# Substitutions at the interface of a minibinder with CbpM

A glutamine set among helical leucines and isoleucines marks the binding site on the target, the chaperone modulator CbpM from an unclassified Bradyrhizobium. Mutants of an 82-residue minibinder were compared at this site, each against the working design, meaning the best design up to that point. All structures and binding effects came from computation, and none was measured.

Target sequence: MEINEFLIHARLDREHLQSWVEAGWLAPSSEGEEWLFAEIDVARAQLIRDLKSDMGVNDEGIAIILDLLDQLYGVRGTLRDIASAIAAQDEPVRRRVLAQIRGAPLKAWSRESMDSERRV

Starting binder sequence: SEEEELKKIFGEKGLELLLDLVKEFYNALFGVSDDEFKLSRKQKIEILSKGIKKYREFKKENGPKAKAPNVFIDAIIAFASS

The predicted pose of the binder on its target:
Amino acid sequence: MEINEFLIHARLDREHLQSWVEAGWLAPSSEGEEWLFAEIDVARAQLIRDLKSDMGVNDEGIAIILDLLDQLYGVRGTLRDIASAIAAQDEPVRRRVLAQIRGAPLKAWSRESMDSERRV
Amino acid sequence: SEEEELKKIFGEKGLELLLDLVKEFYNALFGVSDDEFKLSRKQKIEILSKGIKKYREFKKENGPKAKAPNVFIDAIIAFASS
């Protein structure tokens, strides 16, 4: 979505958008000279507003929370990719790999749907 | 107290979000479910405080725009190893 549509959905003005992109809190993709926004960018902007206005998080705290969320999603994405690669293997290979991992790996990997629903 | 210092950065609600995130990190790294989670509030605060200390040291050395390494993952691993 283009910037005008994004500002409406995120309930954000241009000055705050510019400030948050400069701070690295938002990182929209670009096509030529225009920023392009996805639904994840709307959710991230709504989170930043809630942290700032509703929860009283200061600017350092916002940067820390966003960095933590990025690290958590990175870990979950890697686990999802590993699980997909294992699921694609022949049954003997899959069994050997799963025996090395131990515990309940599917439980850890299924938590991604809960995070999307929570919109943190 | 450590908890009161964290509240100055994150607020009361922001701190509760962060304690939940520490739990989510632990569960993701060690493959445990919510039913198996054992960290106390005090342990979560300890992990968070250590991660924030490392985060601040990294930013001081490398500037505010540098992407921090996995300092919170490292804090959780260090706690689990102690």

Residues of CbpM are labelled as target residues, and all others belong to the binder.

## The hydrophobic face and its acidic edge

In the starting model, Phe10, Leu18, Leu21, Phe25, Ile52, Tyr55 and Phe72 covered a largely hydrophobic face that included target Ile64, Leu68 and Leu72. Salt bridges flanked it, joining Arg56 to target Glu60 and Glu24 to target Arg76.

Taken alone, Leu21 to Phe in helix 2 was predicted to bind about as tightly as the starting design. Leucine lay against target Leu69, and the larger ring reached target Leu68 as well. This nonpolar surface apparently accepted either side chain without rewarding the extra bulk, and Leu21 was retained.

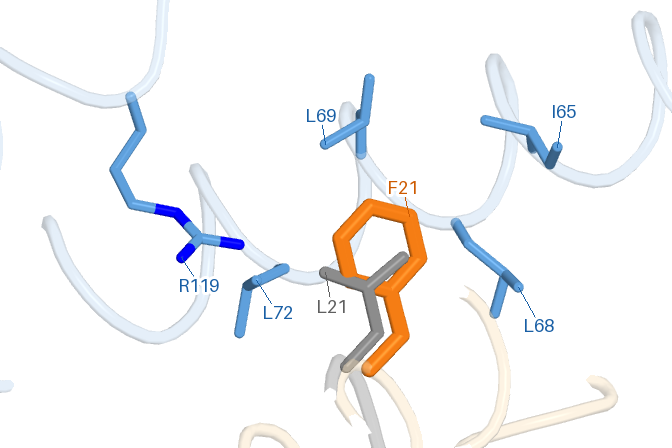
Leu21 to Phe near target Ile65, Leu68, Leu69 and Leu72, with the old side chain gray, the new one orange and target residues blue. Here and below, any dashes link polar atoms that lie close in one sampled model; the text follows the consensus of the predictions, so the two can differ.

Computed binding strength for the mutant combining Phe25 to Pro in helix 2 with Phe72 to Tyr in helix 4 seemed level with the working design. Proline gave up the contacts of Phe25 with target Leu68, Gln71 and Leu72, while Tyr72 kept target Leu68 but lost target Ile64. The binder shifted, and Leu21 and Glu24 lost their partners. New backbone hydrogen bonds to target Asn58 and Gln71, and a salt bridge from Lys59 to target Asp67, may have compensated. Neither substitution was kept.

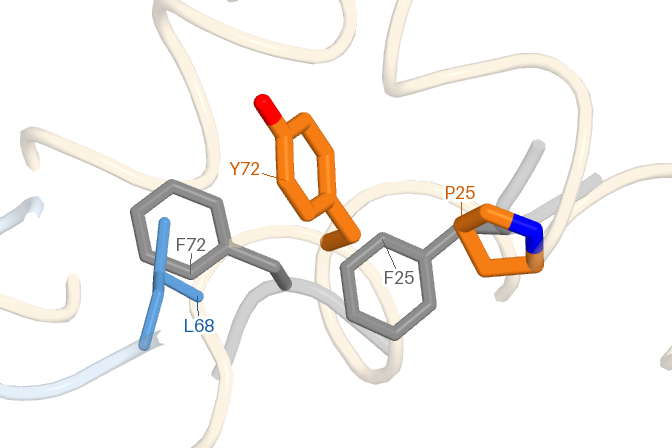
Phe25 to Pro and Phe72 to Tyr near target Leu68, with the old binder laid onto the new pose.

After Tyr55 to Lys in helix 3, modelled affinity remained on a par with the working design. Aromatic packing against target Ile64 gave way to a salt bridge with target Asp67, and Glu24 no longer rested on target Leu72. The charge pair presumably just offset the lost packing, so the working design was unchanged.

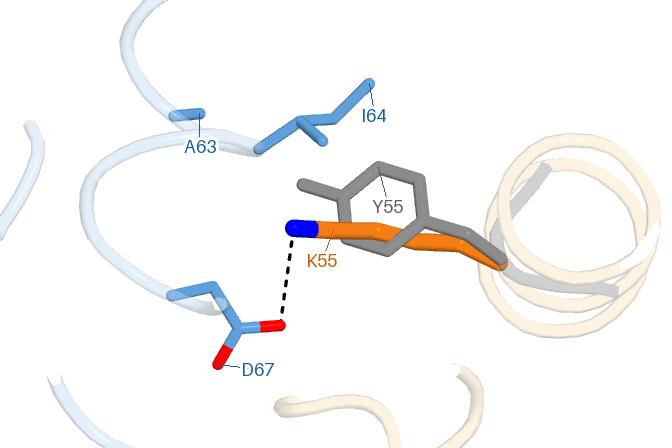
Tyr55 to Lys near target Ala63, Ile64 and Asp67, with the old binder superposed on the new pose.

Arg56 to Pro, also in helix 3, was assessed as probably a worse binder in the predictions. Arginine had paired with target Glu60, whereas the mutant could not be placed reliably on the target. Proline removes the charge and tends to disrupt helices, and either effect may have contributed. Arg56 was retained.

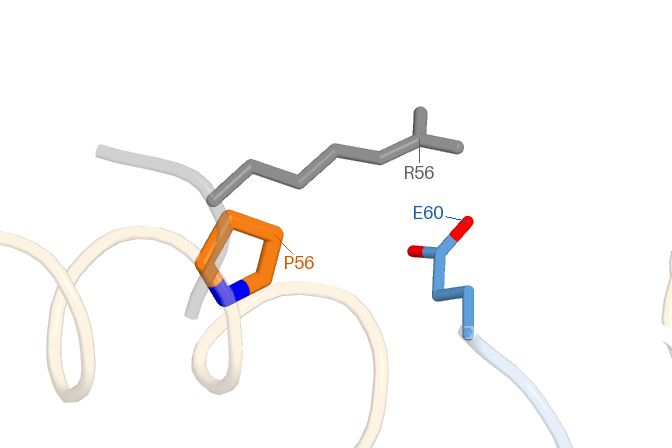
Arg56 to Pro, shown with target Glu60.

Ile9 to Val in helix 1 produced essentially unaltered predicted binding. Both residues formed a backbone-to-backbone hydrogen bond with target Asn58, and in the mutant Leu21 also reached target Leu68. Valine is β-branched like isoleucine and plausibly held the main chain in a similar position. The substitution was not adopted.

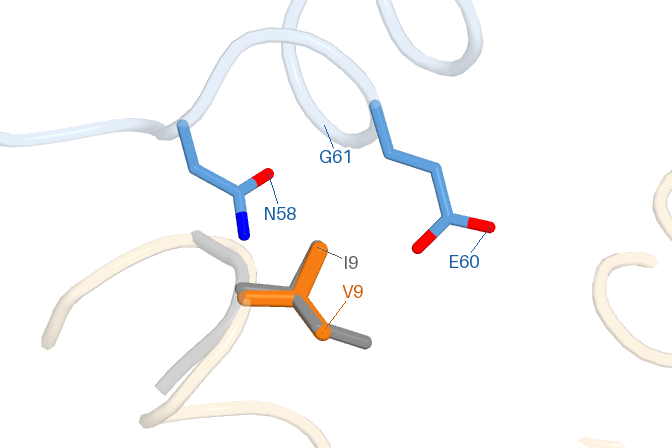
Ile9 to Val beside target Asn58, Glu60 and Gly61.

## The loops and the rim of the site

In a word, the predicted result of Gly31 to Leu, in the loop after helix 2, was better. Glycine had only grazed target Ala108, whereas leucine settled against target Leu79. Adding a nonpolar side chain probably extended the buried surface farther along the target helix. This mutant became the working design.

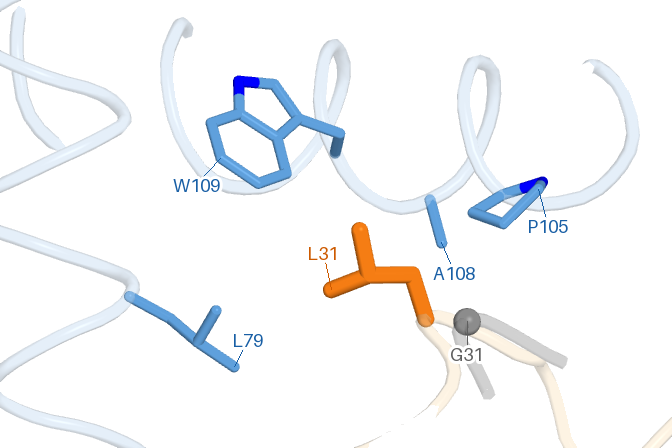
Gly31 to Leu near target Leu79, Pro105, Ala108 and Trp109.

Taken together, Ile9 to Leu in helix 1 and Lys13 to Met in helix 2 gave a mutant expected to bind less tightly than the working design. Leu9 lay against target Glu60 and Gly61 but lacked the backbone hydrogen bond to target Asn58. Met13 touched target Met55, as lysine had. New contacts of Lys65 with target Glu22 and of Ile73 with target Val75 did not make up the difference. The missing hydrogen bond was one possible cause, but the substitutions were not separated, and both were dropped.

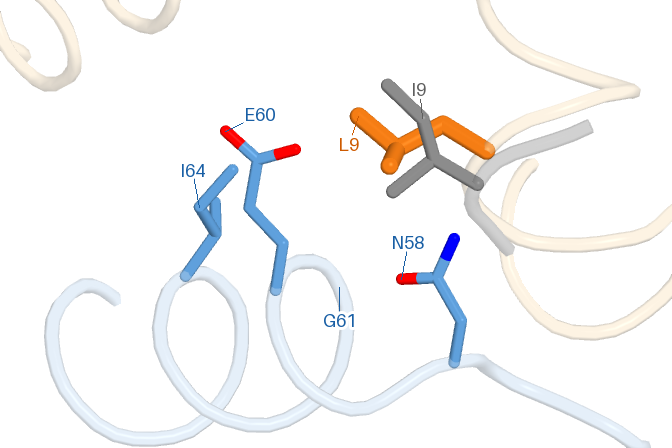
Ile9 to Leu beside target Asn58, Glu60, Gly61 and Ile64.

Predicted binding strength for Tyr55 to Arg in helix 3 appeared level with the working design. Arginine preserved the packing against target Ile64 and added a salt bridge to target Asp67, as suits a long chain with a charged tip. At target Gln71, Asn70 gained a contact while Pro69 lost a backbone hydrogen bond. These changes seemingly balanced, and the mutant did not replace the working design.

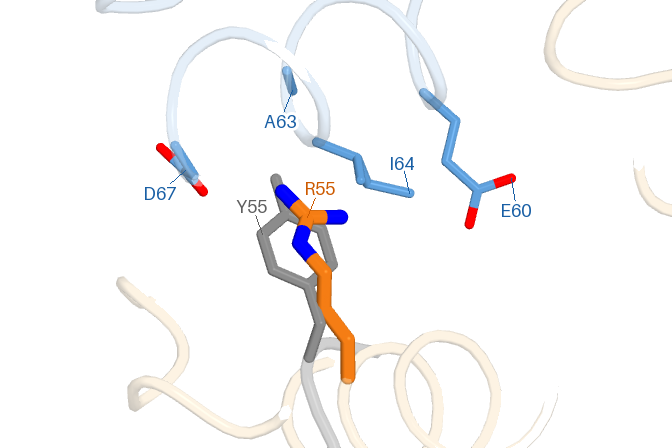
Tyr55 to Arg near target Glu60, Ala63, Ile64 and Asp67.

After Glu24 to Phe in helix 2, the binder showed a large loss in computed affinity. The ring still lay against target Leu72 but could not replace the salt bridge with target Arg76. Leu29 also parted from target Val75, and Leu31 from target Leu79. The charge pair may therefore have helped to seat this whole end of the binder, and Glu24 was retained.

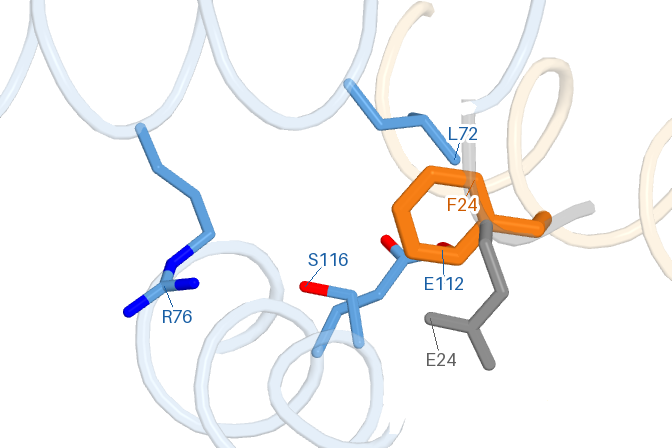
Glu24 to Phe near target Leu72, Arg76, Glu112 and Ser116.

Glu36 to Lys, in the loop between helices 2 and 3, was classed as probably a worse binder in the models and was not kept. Neither side chain held a persistent contact with the target, so the contacts of this mutant did not explain the result.

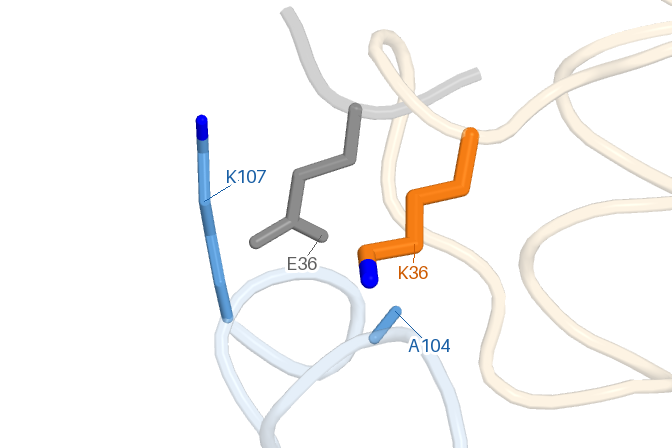
Glu36 to Lys, shown with target Ala104 and Lys107.

Ala28 to Gln in helix 2 produced weaker predicted binding. Alanine sat just within reach of target Leu72, Val75, Arg76 and Leu79. Glutamine pressed against target Leu72, but the salt bridge from Glu24 to target Arg76 disappeared, as did the hydrogen bond from Pro69 to target Gln71. The longer polar side chain probably crowded a confined space, and alanine stayed.

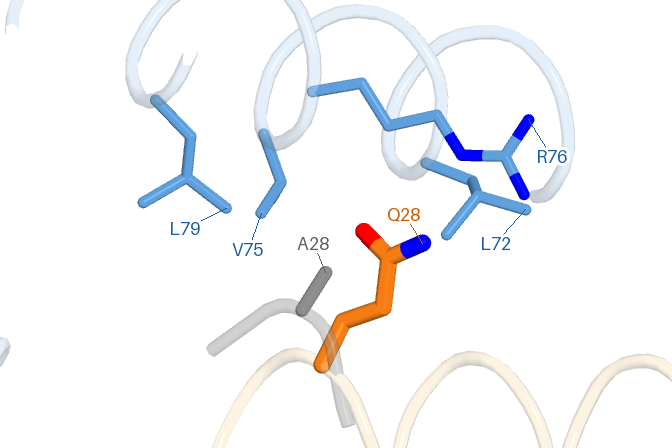
Ala28 to Gln among target Leu72, Val75, Arg76 and Leu79.

Put in a word, the computed outcome of Arg56 to Lys in helix 3 was worse. Lysine only brushed target Glu60, with which arginine had formed a salt bridge. The binder also moved, and Leu29 lost target Val75. Positive charge alone seemed insufficient, perhaps because the pairing needed the reach and broad guanidinium group of arginine, which was retained.

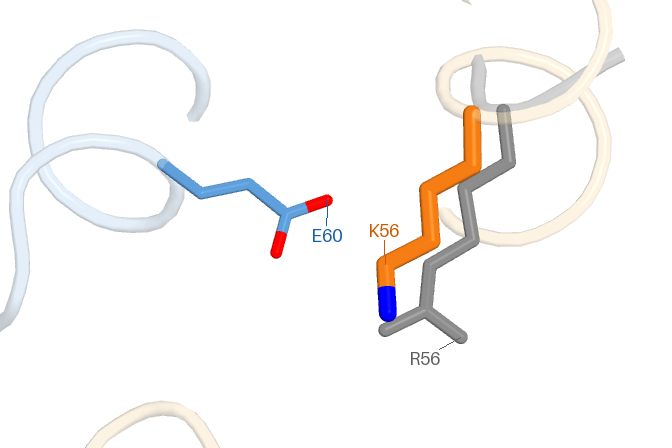
Arg56 to Lys near target Glu60, with the old binder overlaid on the new pose.

On its own, Glu36 to Trp was predicted to bind less tightly than the working design. Neither residue engaged the target consistently, but Leu31, in the same loop, lost its contact with target Leu79. Since lysine was also unfavorable, glutamate may have contributed through its charge or the shape of the loop. Glu36 was kept.

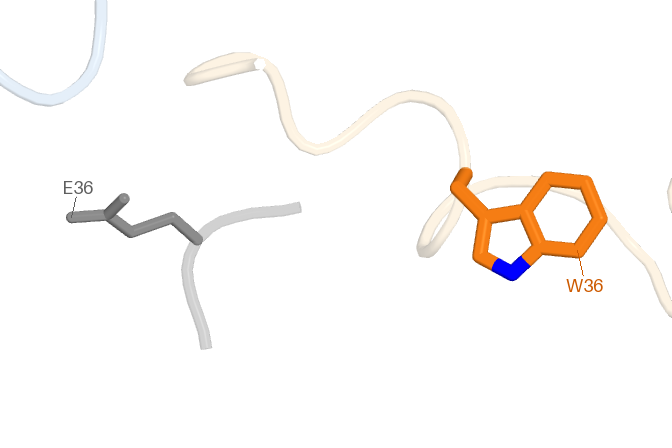
Glu36 to Trp, with the old binder laid onto the new pose and no target residue close enough to be drawn.

## The helical face around target Gln71

Modelled binding strength for Phe25 to Leu in helix 2 seemed higher than for the working design. Phenylalanine had contacted target Leu68, Gln71 and Leu72, whereas leucine lay against target Leu72 and Val75. In helix 4, Phe72 and Ile73 gained backbone hydrogen bonds to target Gln71, and Phe72 also packed against it. The hydrogen bonds from Ile9 to target Asn58 and from Pro69 to target Gln71 were lost, along with the contact of Leu21 with target Leu69. A smaller side chain that still touched the target, as proline had not, may have let helix 4 settle around the glutamine. Leu25 joined Leu31 in the working design.

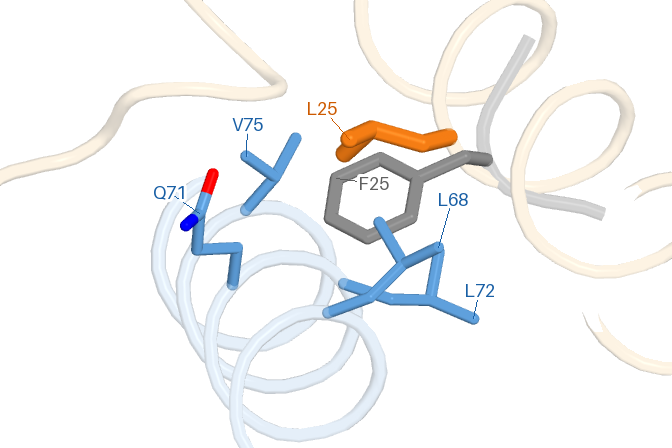
Phe25 to Leu near target Leu68, Gln71, Leu72 and Val75.

After Leu25 to Gln in helix 2 and Ile73 to Lys in helix 4, predicted affinity fell far below that of the working design. Gln25 kept target Leu72 but lost target Val75. Lys73 retained neither the hydrogen bond to target Gln71 nor the packing against target Gln71 and Val75. The binder shifted, restoring contacts at Ile9 and Leu21 but losing others at Ile52, Tyr55 and Phe72. Polar side chains probably suited the surface around target Val75 poorly, although the share of each substitution was unresolved. Both were discarded.

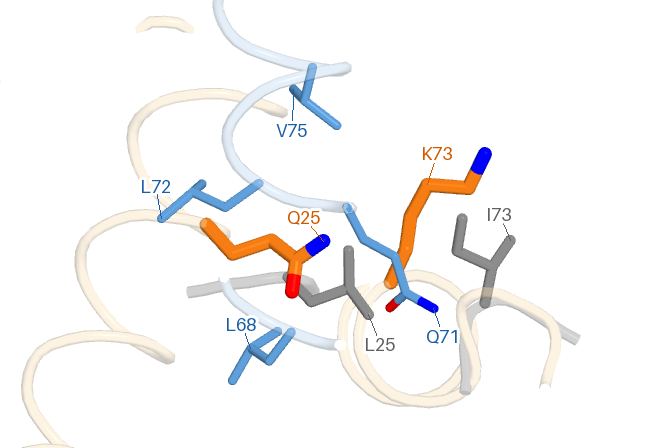
Leu25 to Gln and Ile73 to Lys near target Leu68, Gln71, Leu72 and Val75.

Leu18 to Ala in helix 2, combined with Tyr55 to Arg in helix 3, was assessed as probably a better binder in the predictions. Leu18 had rested on target Ile65, while alanine only skimmed target Ile65 and Leu68. Arg55 kept the contact with target Ile64 and formed a salt bridge with target Asp67, which tyrosine had merely touched. The backbone hydrogen bond from Ile9 to target Asn58 returned. Arg55 alone had been neutral in an earlier background, so the gain could have reflected Ala18, the altered setting of Arg55, or both. The two substitutions were carried forward.

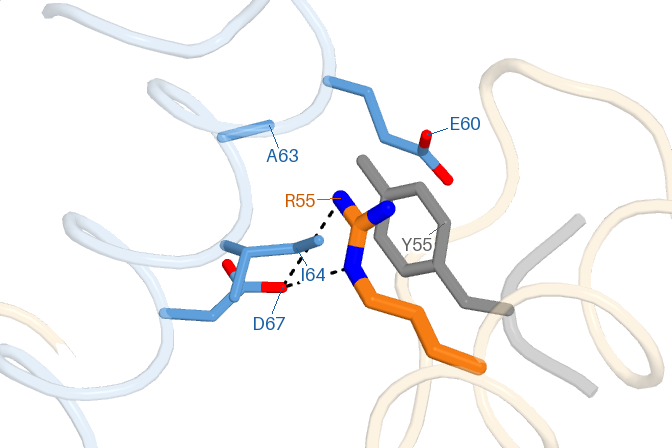
Tyr55 to Arg, shown with target Glu60, Ala63, Ile64 and Asp67.

Leu25 to Val in helix 2 produced no clear change in computed binding. In this background leucine contacted target Gln71, Leu72 and Val75, while the shorter valine reached only target Leu72. Ala28 gained a contact with target Val75, which may have compensated. Leu25 was retained.

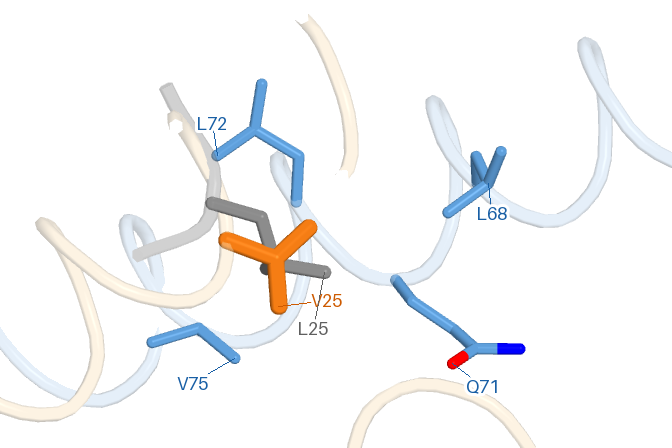
Leu25 to Val near target Leu68, Gln71, Leu72 and Val75.

## The whole interface

The best design overall carried Leu18 to Ala, Phe25 to Leu, Gly31 to Leu and Tyr55 to Arg. It was predicted to bind far better than the starting design, and its interface was modelled with confidence.

Final binder sequence: SEEEELKKIFGEKGLELALDLVKELYNALFLVSDDEFKLSRKQKIEILSKGIKKRREFKKENGPKAKAPNVFIDAIIAFASS

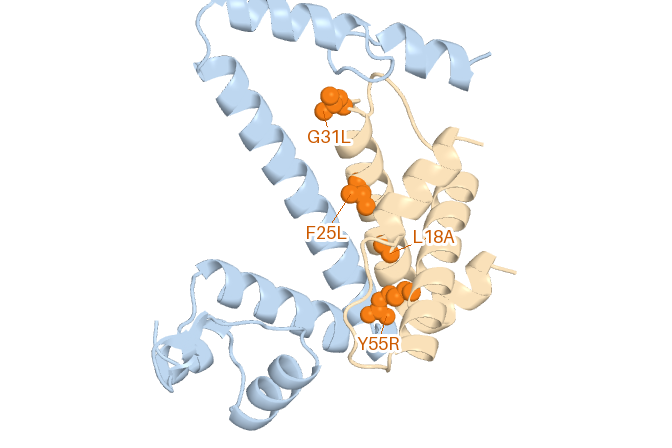
The final complex, with the target pale blue, the binder pale orange and side chains that differ from the start as orange spheres.

In this model, Tyr26 formed a hydrogen bond with target Arg118, Phe37 lay against the same arginine, and Val32 contacted target Met114. Glu36 formed a salt bridge with target Arg111, a possible reason for the earlier losses at that position, although the pairing was not steady in those models.

The predictions favored nonpolar coverage along the target helix: Phe10, Ile52 and Phe72 at target Ile64, Leu21 at target Leu68, Leu29 and Ile73 at target Val75, and Leu31 at target Leu79. They preferred leucine or valine to phenylalanine at binder position 25, with helix 4 making backbone hydrogen bonds to target Gln71. At the rim they favored complementary charges, chiefly Glu24 opposite target Arg76 and Arg56 opposite target Glu60. Arg55 opposite target Asp67 was part of a gain only in the mutant that also carried Ala18.

Valine at binder position 9 and phenylalanine at 21 were tolerated. The predictions weighed against replacing Glu24, Glu36 or Arg56, the last even with lysine, and against enlarging Ala28 to glutamine. They also disfavored Leu9 together with Met13 and, strongly, polar side chains placed together at binder positions 25 and 73.